The target was an F-box domain-containing protein from Poaceae.

Target sequence: MTVSESKTVLDHVAAECPALRRLALPELPPADDARLPSLLPRWRRLTHLELDSKPSSFPAVAAALALHCPDLAVLRVTSGSVKPEDAAAMAAASPLRGRLRSLCLDRCYLPRQELLAILAGCGGAAPLREFTARFCVGFDDKDEEVLARGAAIERFDIGGSRLLDEPDGDATNGDDYCDSSYVDVI

Starting binder sequence: GGYIIYFDEDADVDAFLSLIKPFAKSEEEYEENKRALEELKKKGLPPALYIGESVSIKPIDEIFKE

Predicted starting complex, target first:
């Protein structure tokens, strides 16, 4: 296949769509993942961003959204592992916190510590109206501290999330959508 | 998964068509989506564009439903 400069969907959207309002992305090839933060400034009207898989560039994505997309109201991530740097970047994106209405991290590997860090960043003067972390692995949906930290959020839903039970050898840790760095090969 | 792209009602129809053209598999698929876009705008239904194994135009409420 002789392709010296084929454009991806992202290239076309960046070139043609400055009025973009809502964008949903599949799992991106590594090159597009890496470029995504540099494309976000083109979509100053963006209100909704949905990511089928957490990009490896997520810290840069969060920073770029906070800086360049003042109308962003909804951020959804529906797969992937939330690492400490992802949580720190989300918490540190104060302009994003001040305007974001909805943050959804459903079906992610989301360790308790990272979840608490994100929630600590959501308590500003204009608090988030909706937070979801449904069907995650990494914390118990009955965790009292998590529930207490989310109590001020109007729509707070962590249902179905569970702590991975390593002492019992809960072999269901092979969840296909939980792609963490310590998942053993089958 | 695929890509889903939405503009508001003020969006330039030409931007939608520019996105459809390189990813439509045939002139027939392009024209079908152009007609679907025009029909939705006549009805006042906000259109969204799906790009994956095929290209389609649908009302935003249909495409972003779970």
């Amino acid at each position: 296949m002789t392709v010296s400069e084929s454009k991806t969907v992202l290239d076309h959207v960046a070139a043609e769509c400055p009025a973009l309002r809502r964008l949903a992305l599949p799992e991106l090839p590594p090159a597009d993942d890496a470029r995504l933060p540099s494309l976000l400034p083109r979509w100053r009207r963006l209100t909704h961003l949905e990511l089928d898989s957490k990009p490896s560039s997520f810290p840069a994505v969060a920073a770029a959204l906070a800086l360049h997309c003042p109308d962003l109201a909804v951020l959804r991530v529906t797969s992937g592992s939330v690492k400490p740097e992802d949580a720190a970047a989300m918490a540190a994106a104060s302009p994003l916190r001040g305007r974001l209405r909805s943050l959804c991290l459903d079906r992610c590997y989301l360790p308790r510590q990272e979840l608490l860090a994100i929630l600590a960043g959501c308590g500003g003067a204009a608090p988030l109206r909706e937070f979801t972390a449904r069907f995650c692995v990494g914390f118990d949906d009955k965790d009292e501290e998590v529930l207490a930290r989310g109590a001020a959020i109007e729509r707070f839903d962590i249902g179905g999330s569970r702590l991975l039970d390593e002492p019992d050898g809960d072999a269901t840790n092979g969840d296909d959508y939980c792609d963490s760095s310590y998942v053993d090969v089958i | 998964g695929g890509y889903i792209i939405y503009f508001d009602e003020d969006a330039d129809v030409d931007a939608f068509l520019s996105l459809i053209k390189p990813f439509a598999k045939s002139e027939e698929e392009y024209e079908e989506n152009k007609r679907a876009l025009e029909e939705l705008k006549k009805k006042g239904l906000p259109p969204a564009l799906y790009i994956g194994e095929s290209v389609s135009i649908k009302p935003i409420d249909e495409i972003f439903k779970e």

All structures and binding changes described here are computed predictions, and none was measured.

## Candidate 1

Phe23Leu altered a residue in the binder's first helix that rested on target Val9 and His12. Predicted affinity fell, and the starting design remained the incumbent. Leucine kept the His12 contact but not Val9, suggesting that a larger side chain was needed to span both.

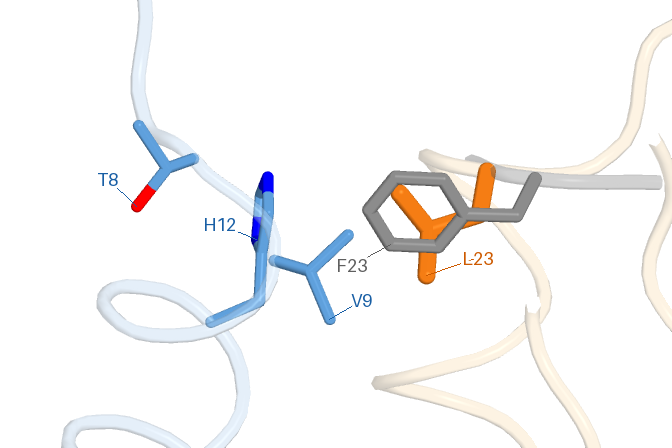
Phe23Leu beside target Thr8, Val9 and His12, with the old side chain gray, the new one orange and target residues blue. The close-ups each come from a single predicted structure, whose polar contacts are dashed; the text follows the consensus of the predictions, so the two can differ.

## Candidate 2

Ile4Ser, Asp8Tyr, Ile51Phe and Phe64His were combined. On the target, Ile4 had touched Ala24 and hydrogen-bonded to it backbone to backbone, Asp8 had met Arg21, Ile51 Val9, and Phe64 Arg22 and Glu50. A large predicted loss followed, leaving the incumbent in place. The binder could not be positioned reliably, so no single cause was identifiable.

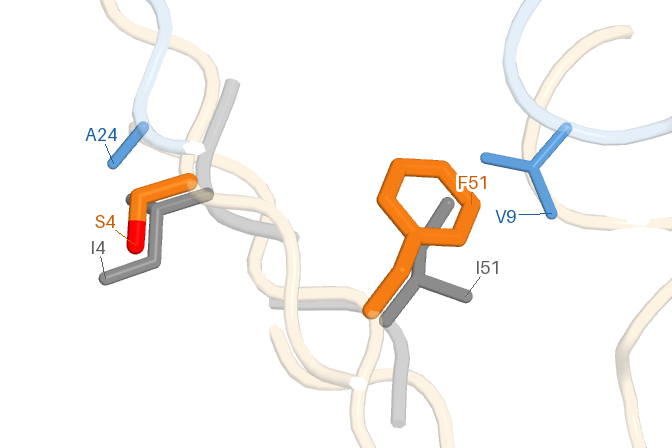
Ile4Ser and Ile51Phe with target Val9 and Ala24.

## Candidate 3

Phe7Ser changed a loop residue that lay against target Cys17. Predicted affinity rose, and this candidate became the incumbent. Serine hydrogen-bonded to the backbone of target Ala19, while binder Phe64 lost contact with target Glu50. A small polar side chain probably suited the exposed backbone of this target loop better than a bulky ring.

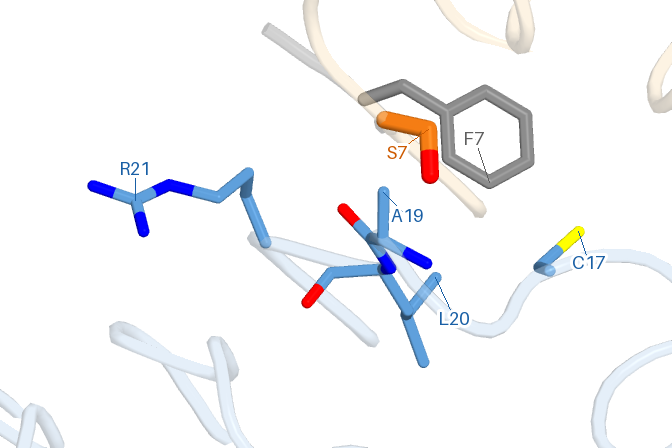
Phe7Ser with target Cys17, Ala19, Leu20 and Arg21.

## Candidate 4

Tyr3Glu and Tyr6His both fell in the binder's first strand. Tyr3 had covered target Val9, Leu10, Leu25, Pro26 and Leu28, while Tyr6 had lain against target Arg21 and Arg22 and formed backbone hydrogen bonds with both. Predicted affinity decreased sharply, and the incumbent stood. No dependable binding mode emerged. Placing a charge on the nonpolar patch beneath Tyr3 may have contributed.

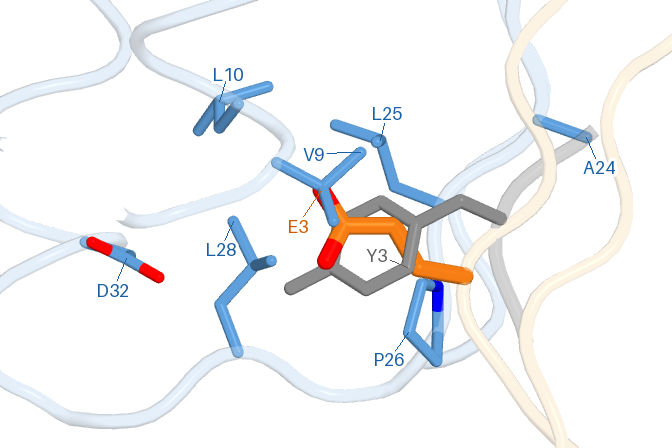
Tyr3Glu with target Val9, Leu10, Ala24, Leu25, Pro26, Leu28 and Asp32.

## Candidate 5

Tyr3Arg and Tyr6Asp replaced the same tyrosines, one on the target's nonpolar patch and the other on its arginine pair. The candidate was discarded after a large predicted loss. Its placement was uncertain, and an acid at position 6 evidently did not compensate for removing both rings, despite the nearby positive charges.

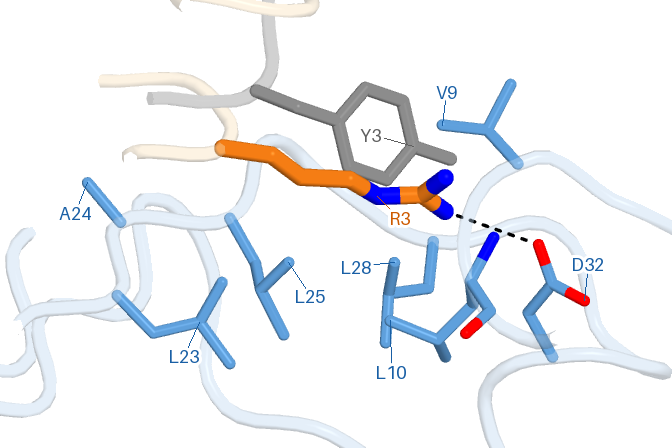
Tyr3Arg with target Val9, Leu10, Leu23, Ala24, Leu25, Leu28 and Asp32.

## Candidate 6

Gly2Phe was paired with Ala15Glu. Gly2 had only grazed target Ala24, Leu25 and Pro26, and Ala15, in the first helix, had touched target Glu16. Predicted affinity fell steeply, so the incumbent was kept. No reliable complex was modelled, although crowding at position 2 or repulsion from target Glu16 could have been involved.

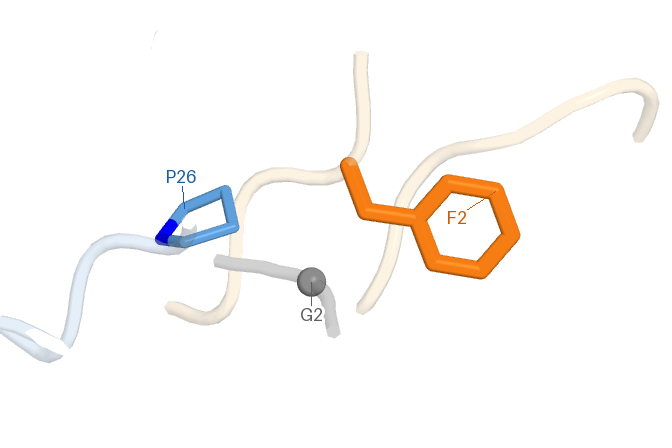
Gly2Phe beside target Pro26.

## Candidate 7

This candidate carried Ile4Leu, Asp8Leu, Ala15Glu and Phe64Met. In the incumbent, Ile4 paired with target Ala24, Asp8 formed salt bridges with target Arg21 and Arg45, Ala15 met target Glu16, and Phe64 met target Arg22. The predicted loss was large, and nothing was carried forward. Without a trustworthy arrangement of the chains, the four effects could not be separated.

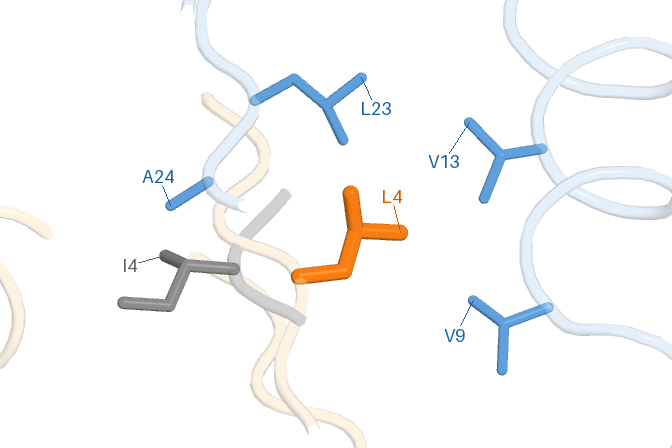
Ile4Leu with target Val9, Val13, Leu23 and Ala24.

## Candidate 8

Tyr6Trp and Asp8Asn changed two residues facing the target's arginines: Tyr6 on Arg21 and Arg22, and Asp8 bridging Arg21 and Arg45. Predicted affinity decreased greatly, and the incumbent held. Tryptophan kept its packing and backbone bond only with Arg22, and neutral asparagine merely brushed Arg21. A new salt bridge from binder Glu9 to target Arg21 apparently could not offset the reduced strand pairing and lost charge.

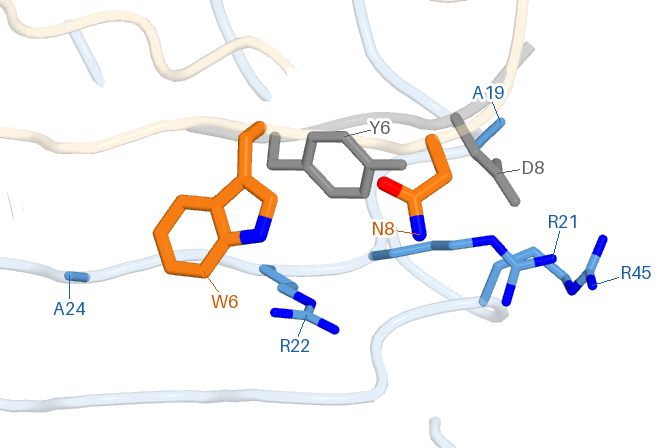
Tyr6Trp and Asp8Asn with target Ala19, Arg21, Arg22, Ala24 and Arg45.

## Candidate 9

Ala15Gln and Phe64Tyr altered the first and third helices, where the old residues touched target Glu16 and Arg22, respectively. A predicted gain made this the new incumbent. Glutamine stayed against Glu16, and tyrosine lay against target Glu50. Binder Asp12 gained contacts with target Cys17 and Ala19, including a hydrogen bond to the Ala19 backbone, while binder Ser18 left Glu16. Neutral polar groups may have suited the two acidic sites, but neither substitution was tested alone.

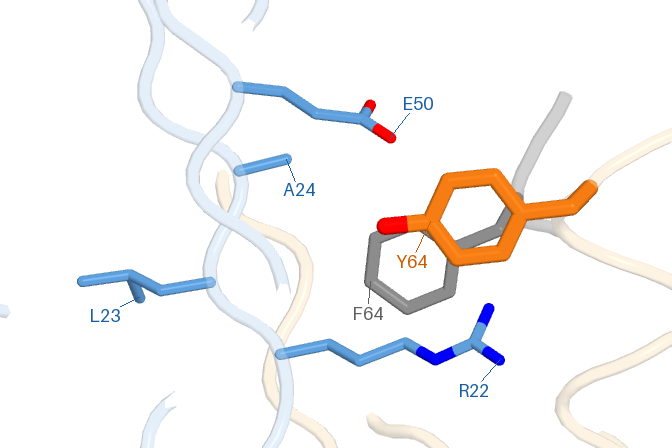
Phe64Tyr with target Arg22, Leu23, Ala24 and Glu50.

## Candidate 10

Tyr3Phe, Asp8Met, Phe23Ser and Tyr64Trp were introduced together. On the target, Tyr3 had covered the nonpolar patch, Asp8 had bridged Arg21 and Arg45, Phe23 had spanned Val9 and His12, and Tyr64 had touched Glu50. Predicted affinity fell markedly, and the incumbent was unchanged. The binding geometry was unresolved. Shrinking Phe23 was a plausible contributor, given the earlier result with leucine.

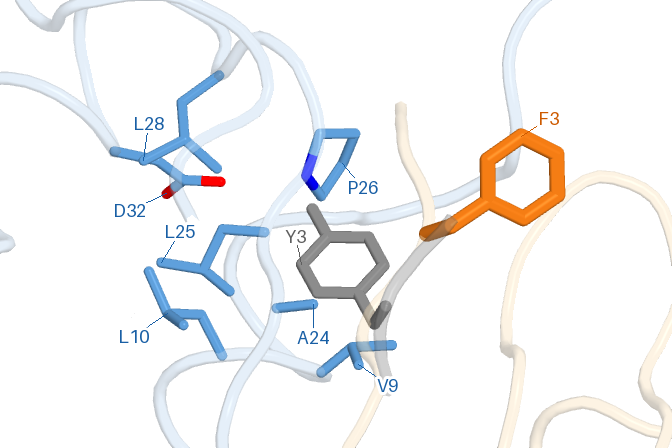
Tyr3Phe with target Val9, Leu10, Ala24, Leu25, Pro26, Leu28 and Asp32.

## Candidate 11

Asp12Phe accompanied Tyr64Trp. Asp12 had touched target Cys17 and Ala19 and hydrogen-bonded to the backbone of Ala19 and Leu20, while Tyr64 had rested on target Glu50. Predicted affinity was essentially unchanged, and the incumbent was retained. On the target, phenylalanine met Cys17 and Leu20, and tryptophan spread across Arg22, Leu23, Ala24, His48 and Glu50. This added packing may have balanced the lost hydrogen bonds and several lost first-helix contacts.

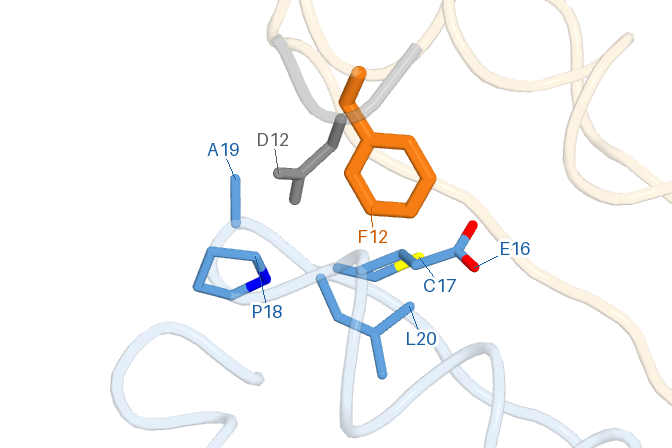
Asp12Phe with target Glu16, Cys17, Pro18, Ala19 and Leu20.

## Candidate 12

The substitutions were Tyr3Leu, Tyr6Gln, Asp12Glu and Phe23Trp. The old residues had engaged, in order, the target's nonpolar patch, its arginine pair, its Cys17–Leu20 loop, and its Val9 and His12. A large predicted loss left the incumbent standing. Tryptophan preserved both contacts, but leucine missed target Leu28, glutamine retained only backbone bonds, and glutamate found no stable partner. Binder Ser7 also lost its bond to target Ala19. These deficits probably outweighed new contacts from binder Gly1 and Asp8.

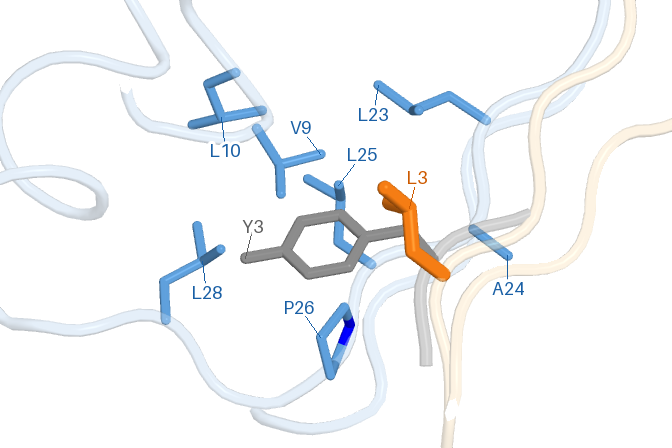
Tyr3Leu with target Val9, Leu10, Leu23, Ala24, Leu25, Pro26 and Leu28.

## Candidate 13

Gly2Ser, Ile4Val, Tyr6Phe and Gln15Glu were combined. On the target, Gly2 had skirted Ala24–Pro26 and Asp52, Ile4 had paired with Ala24, Tyr6 with Arg21 and Arg22, and Gln15 had touched Glu16. Predicted affinity decreased substantially, and the candidate was dropped. Serine remained peripheral and valine kept its pairing, but phenylalanine lost Arg21 and glutamate shifted to target Cys17. Binder Ser7 and Asp8 lost their bonds to target Ala19 and Arg21, respectively, suggesting a loosened hold on that region.

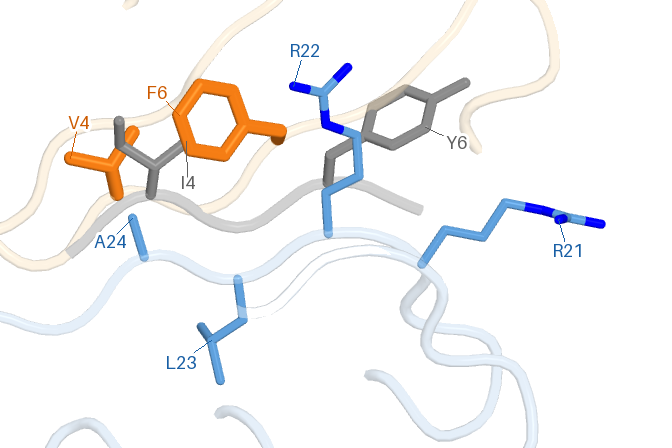
Tyr6Phe and Ile4Val with target Arg21, Arg22, Leu23 and Ala24.

## Candidate 14

Tyr6Trp and Asp8Gln replaced the ring lying on target Arg21 and Arg22 and the acid bridging target Arg21 and Arg45. The incumbent stayed, as the predicted loss was large. Tryptophan again engaged only Arg22, glutamine formed no salt bridge, and binder Ser7 lost its bond to target Ala19. The resemblance to candidate 8 pointed to the bulkier ring, the missing charge, or both.

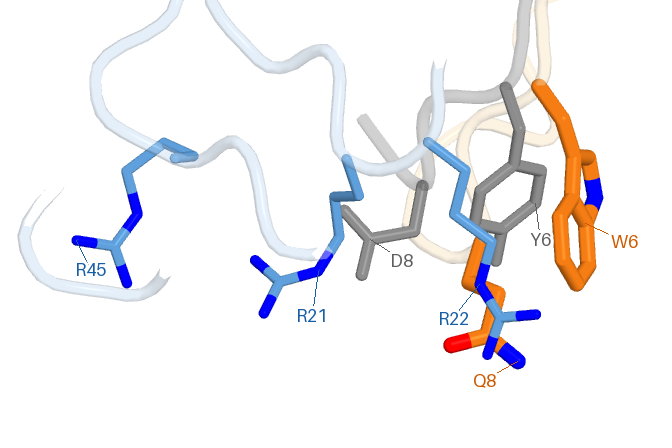
Tyr6Trp and Asp8Gln with target Arg21, Arg22 and Arg45.

## Candidate 15

This candidate contained Gly1Asp, Ile4Trp, Ile5Val and Tyr64Met. On the target, Gly1 had brushed Pro26 and Asp52, Ile4 had paired with Ala24, Ile5 had touched Val13 and Leu20, and Tyr64 had met Glu50. Predicted affinity fell considerably, and the incumbent remained. Aspartate made little contact and tryptophan preserved the pairing, but valine missed Leu20 and methionine only grazed target Arg22. Thinner packing and another loss of the bond between binder Ser7 and target Ala19 were likely contributors.

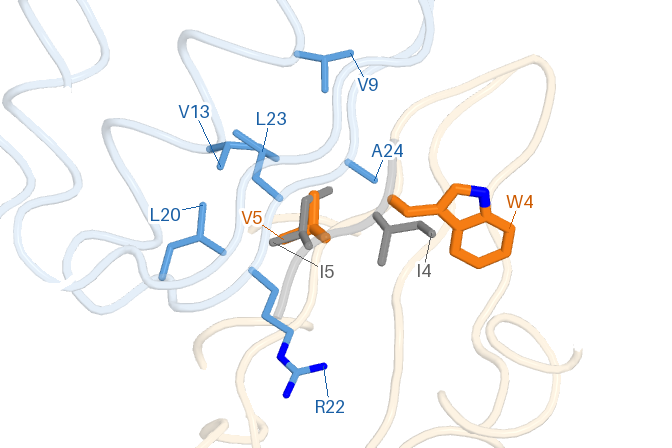
Ile5Val and Ile4Trp with target Val9, Val13, Leu20, Arg22, Leu23 and Ala24.

## Candidate 16

Ile5Leu, Asp8Glu, Ala11Gln and Pro22Arg were made together. Ile5 had touched target Val13 and Leu20, Asp8 had bridged target Arg21 and Arg45, Ala11 had lacked a consistent partner, and Pro22 had met target His12. Predicted affinity increased, and all four entered the new incumbent.

Leucine and arginine kept their predecessors' contacts, and glutamine reached target Ala19. Binder Ser7 and Phe16 added packing on target Leu20 and Cys17, respectively, while binder Leu19 lost its contacts. Glu8 only brushed Arg21, so the salt bridges at this position were dispensable here. Closer packing around the target loop may explain the gain, though no substitution was isolated.

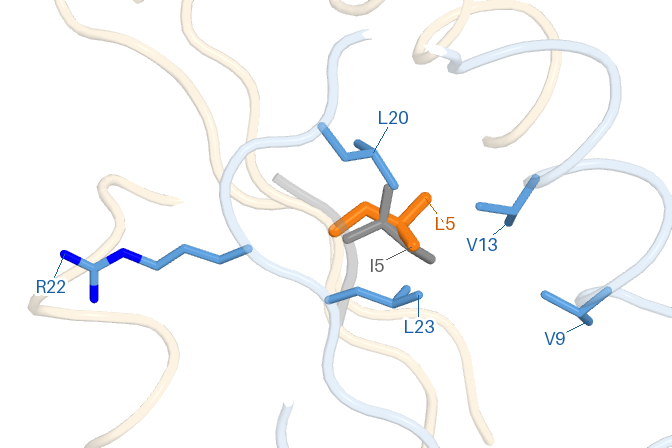
Ile5Leu with target Val9, Val13, Leu20, Arg22 and Leu23.

## Candidate 17

Glu8Tyr and Ile51Trp changed a loop residue grazing target Arg21 and a second-strand residue touching target Val9. The result was a large predicted loss, and the incumbent was kept. No credible placement was obtained. As in candidate 2, aromatic bulk at position 51 or loss of the acid at position 8 may have been responsible.

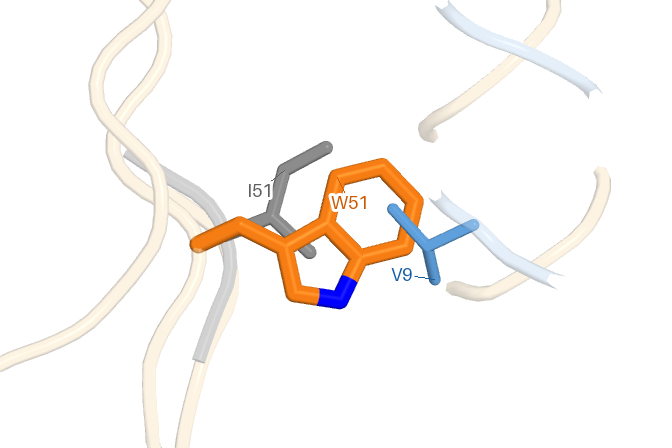
Ile51Trp beside target Val9.

## Candidate 18

Gln15Glu and Ile60Ala altered helical residues that touched target Glu16 and Arg22, respectively. Predicted affinity decreased, leaving the incumbent in place. Glutamate lay against target Glu16 and Cys17, alanine made no lasting contact, and binder Tyr6 lost its packing and backbone bond with target Arg21. Charge repulsion and reduced cover over target Arg22 were both plausible causes.

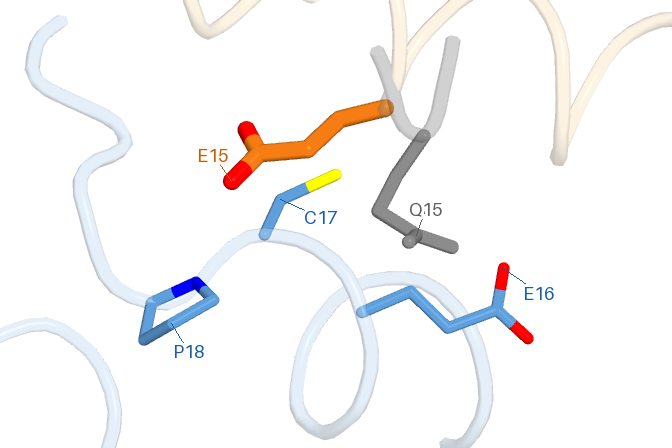
Gln15Glu with target Glu16, Cys17 and Pro18.

## Final design and target preferences

Candidate 16 was the best design overall, with a confidently modelled interface and a large predicted gain over the start. It carried Ile5Leu, Phe7Ser, Asp8Glu, Ala11Gln, Ala15Gln, Pro22Arg and Phe64Tyr.

Final sequence: GGYILYSEEDQDVDQFLSLIKRFAKSEEEYEENKRALEELKKKGLPPALYIGESVSIKPIDEIYKE

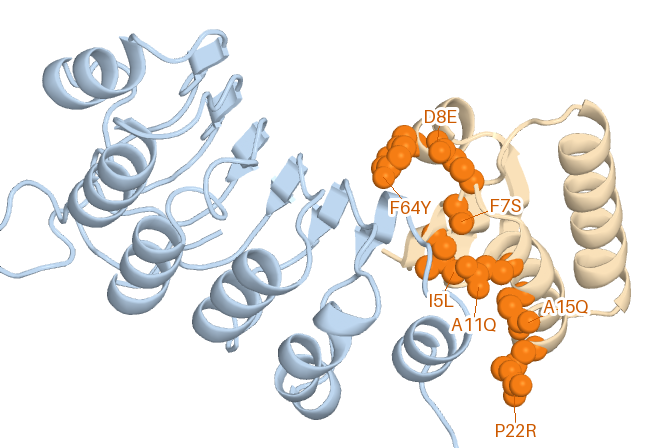
The final complex, with the target pale blue, the binder pale orange and side chains differing from the start as orange spheres.

The predictions favored a binder strand paired with target Arg21–Ala24, with Tyr3 on the nonpolar patch, Ile4 against Ala24, leucine or isoleucine at position 5, and Tyr6 over the arginines. At the target's Cys17–Leu20 loop, they favored a small hydrogen-bonding residue at binder position 7, supported by Gln11, Asp12 and Phe16. They also favored acids at binder positions 8 and 9 near target Arg21 and Arg45, neutral Gln15 beside target Glu16, Phe23 and Ile51 over target Val9, Ile60 on target Arg22, and an aromatic residue at position 64 near target Glu50.

The predictions disfavored shrinking binder Phe23, replacing Tyr3 or Tyr6, removing the charge at position 8, placing glutamate at position 15 and enlarging Ile51. Only the first was tested alone, so the other cautions rested on combined substitutions.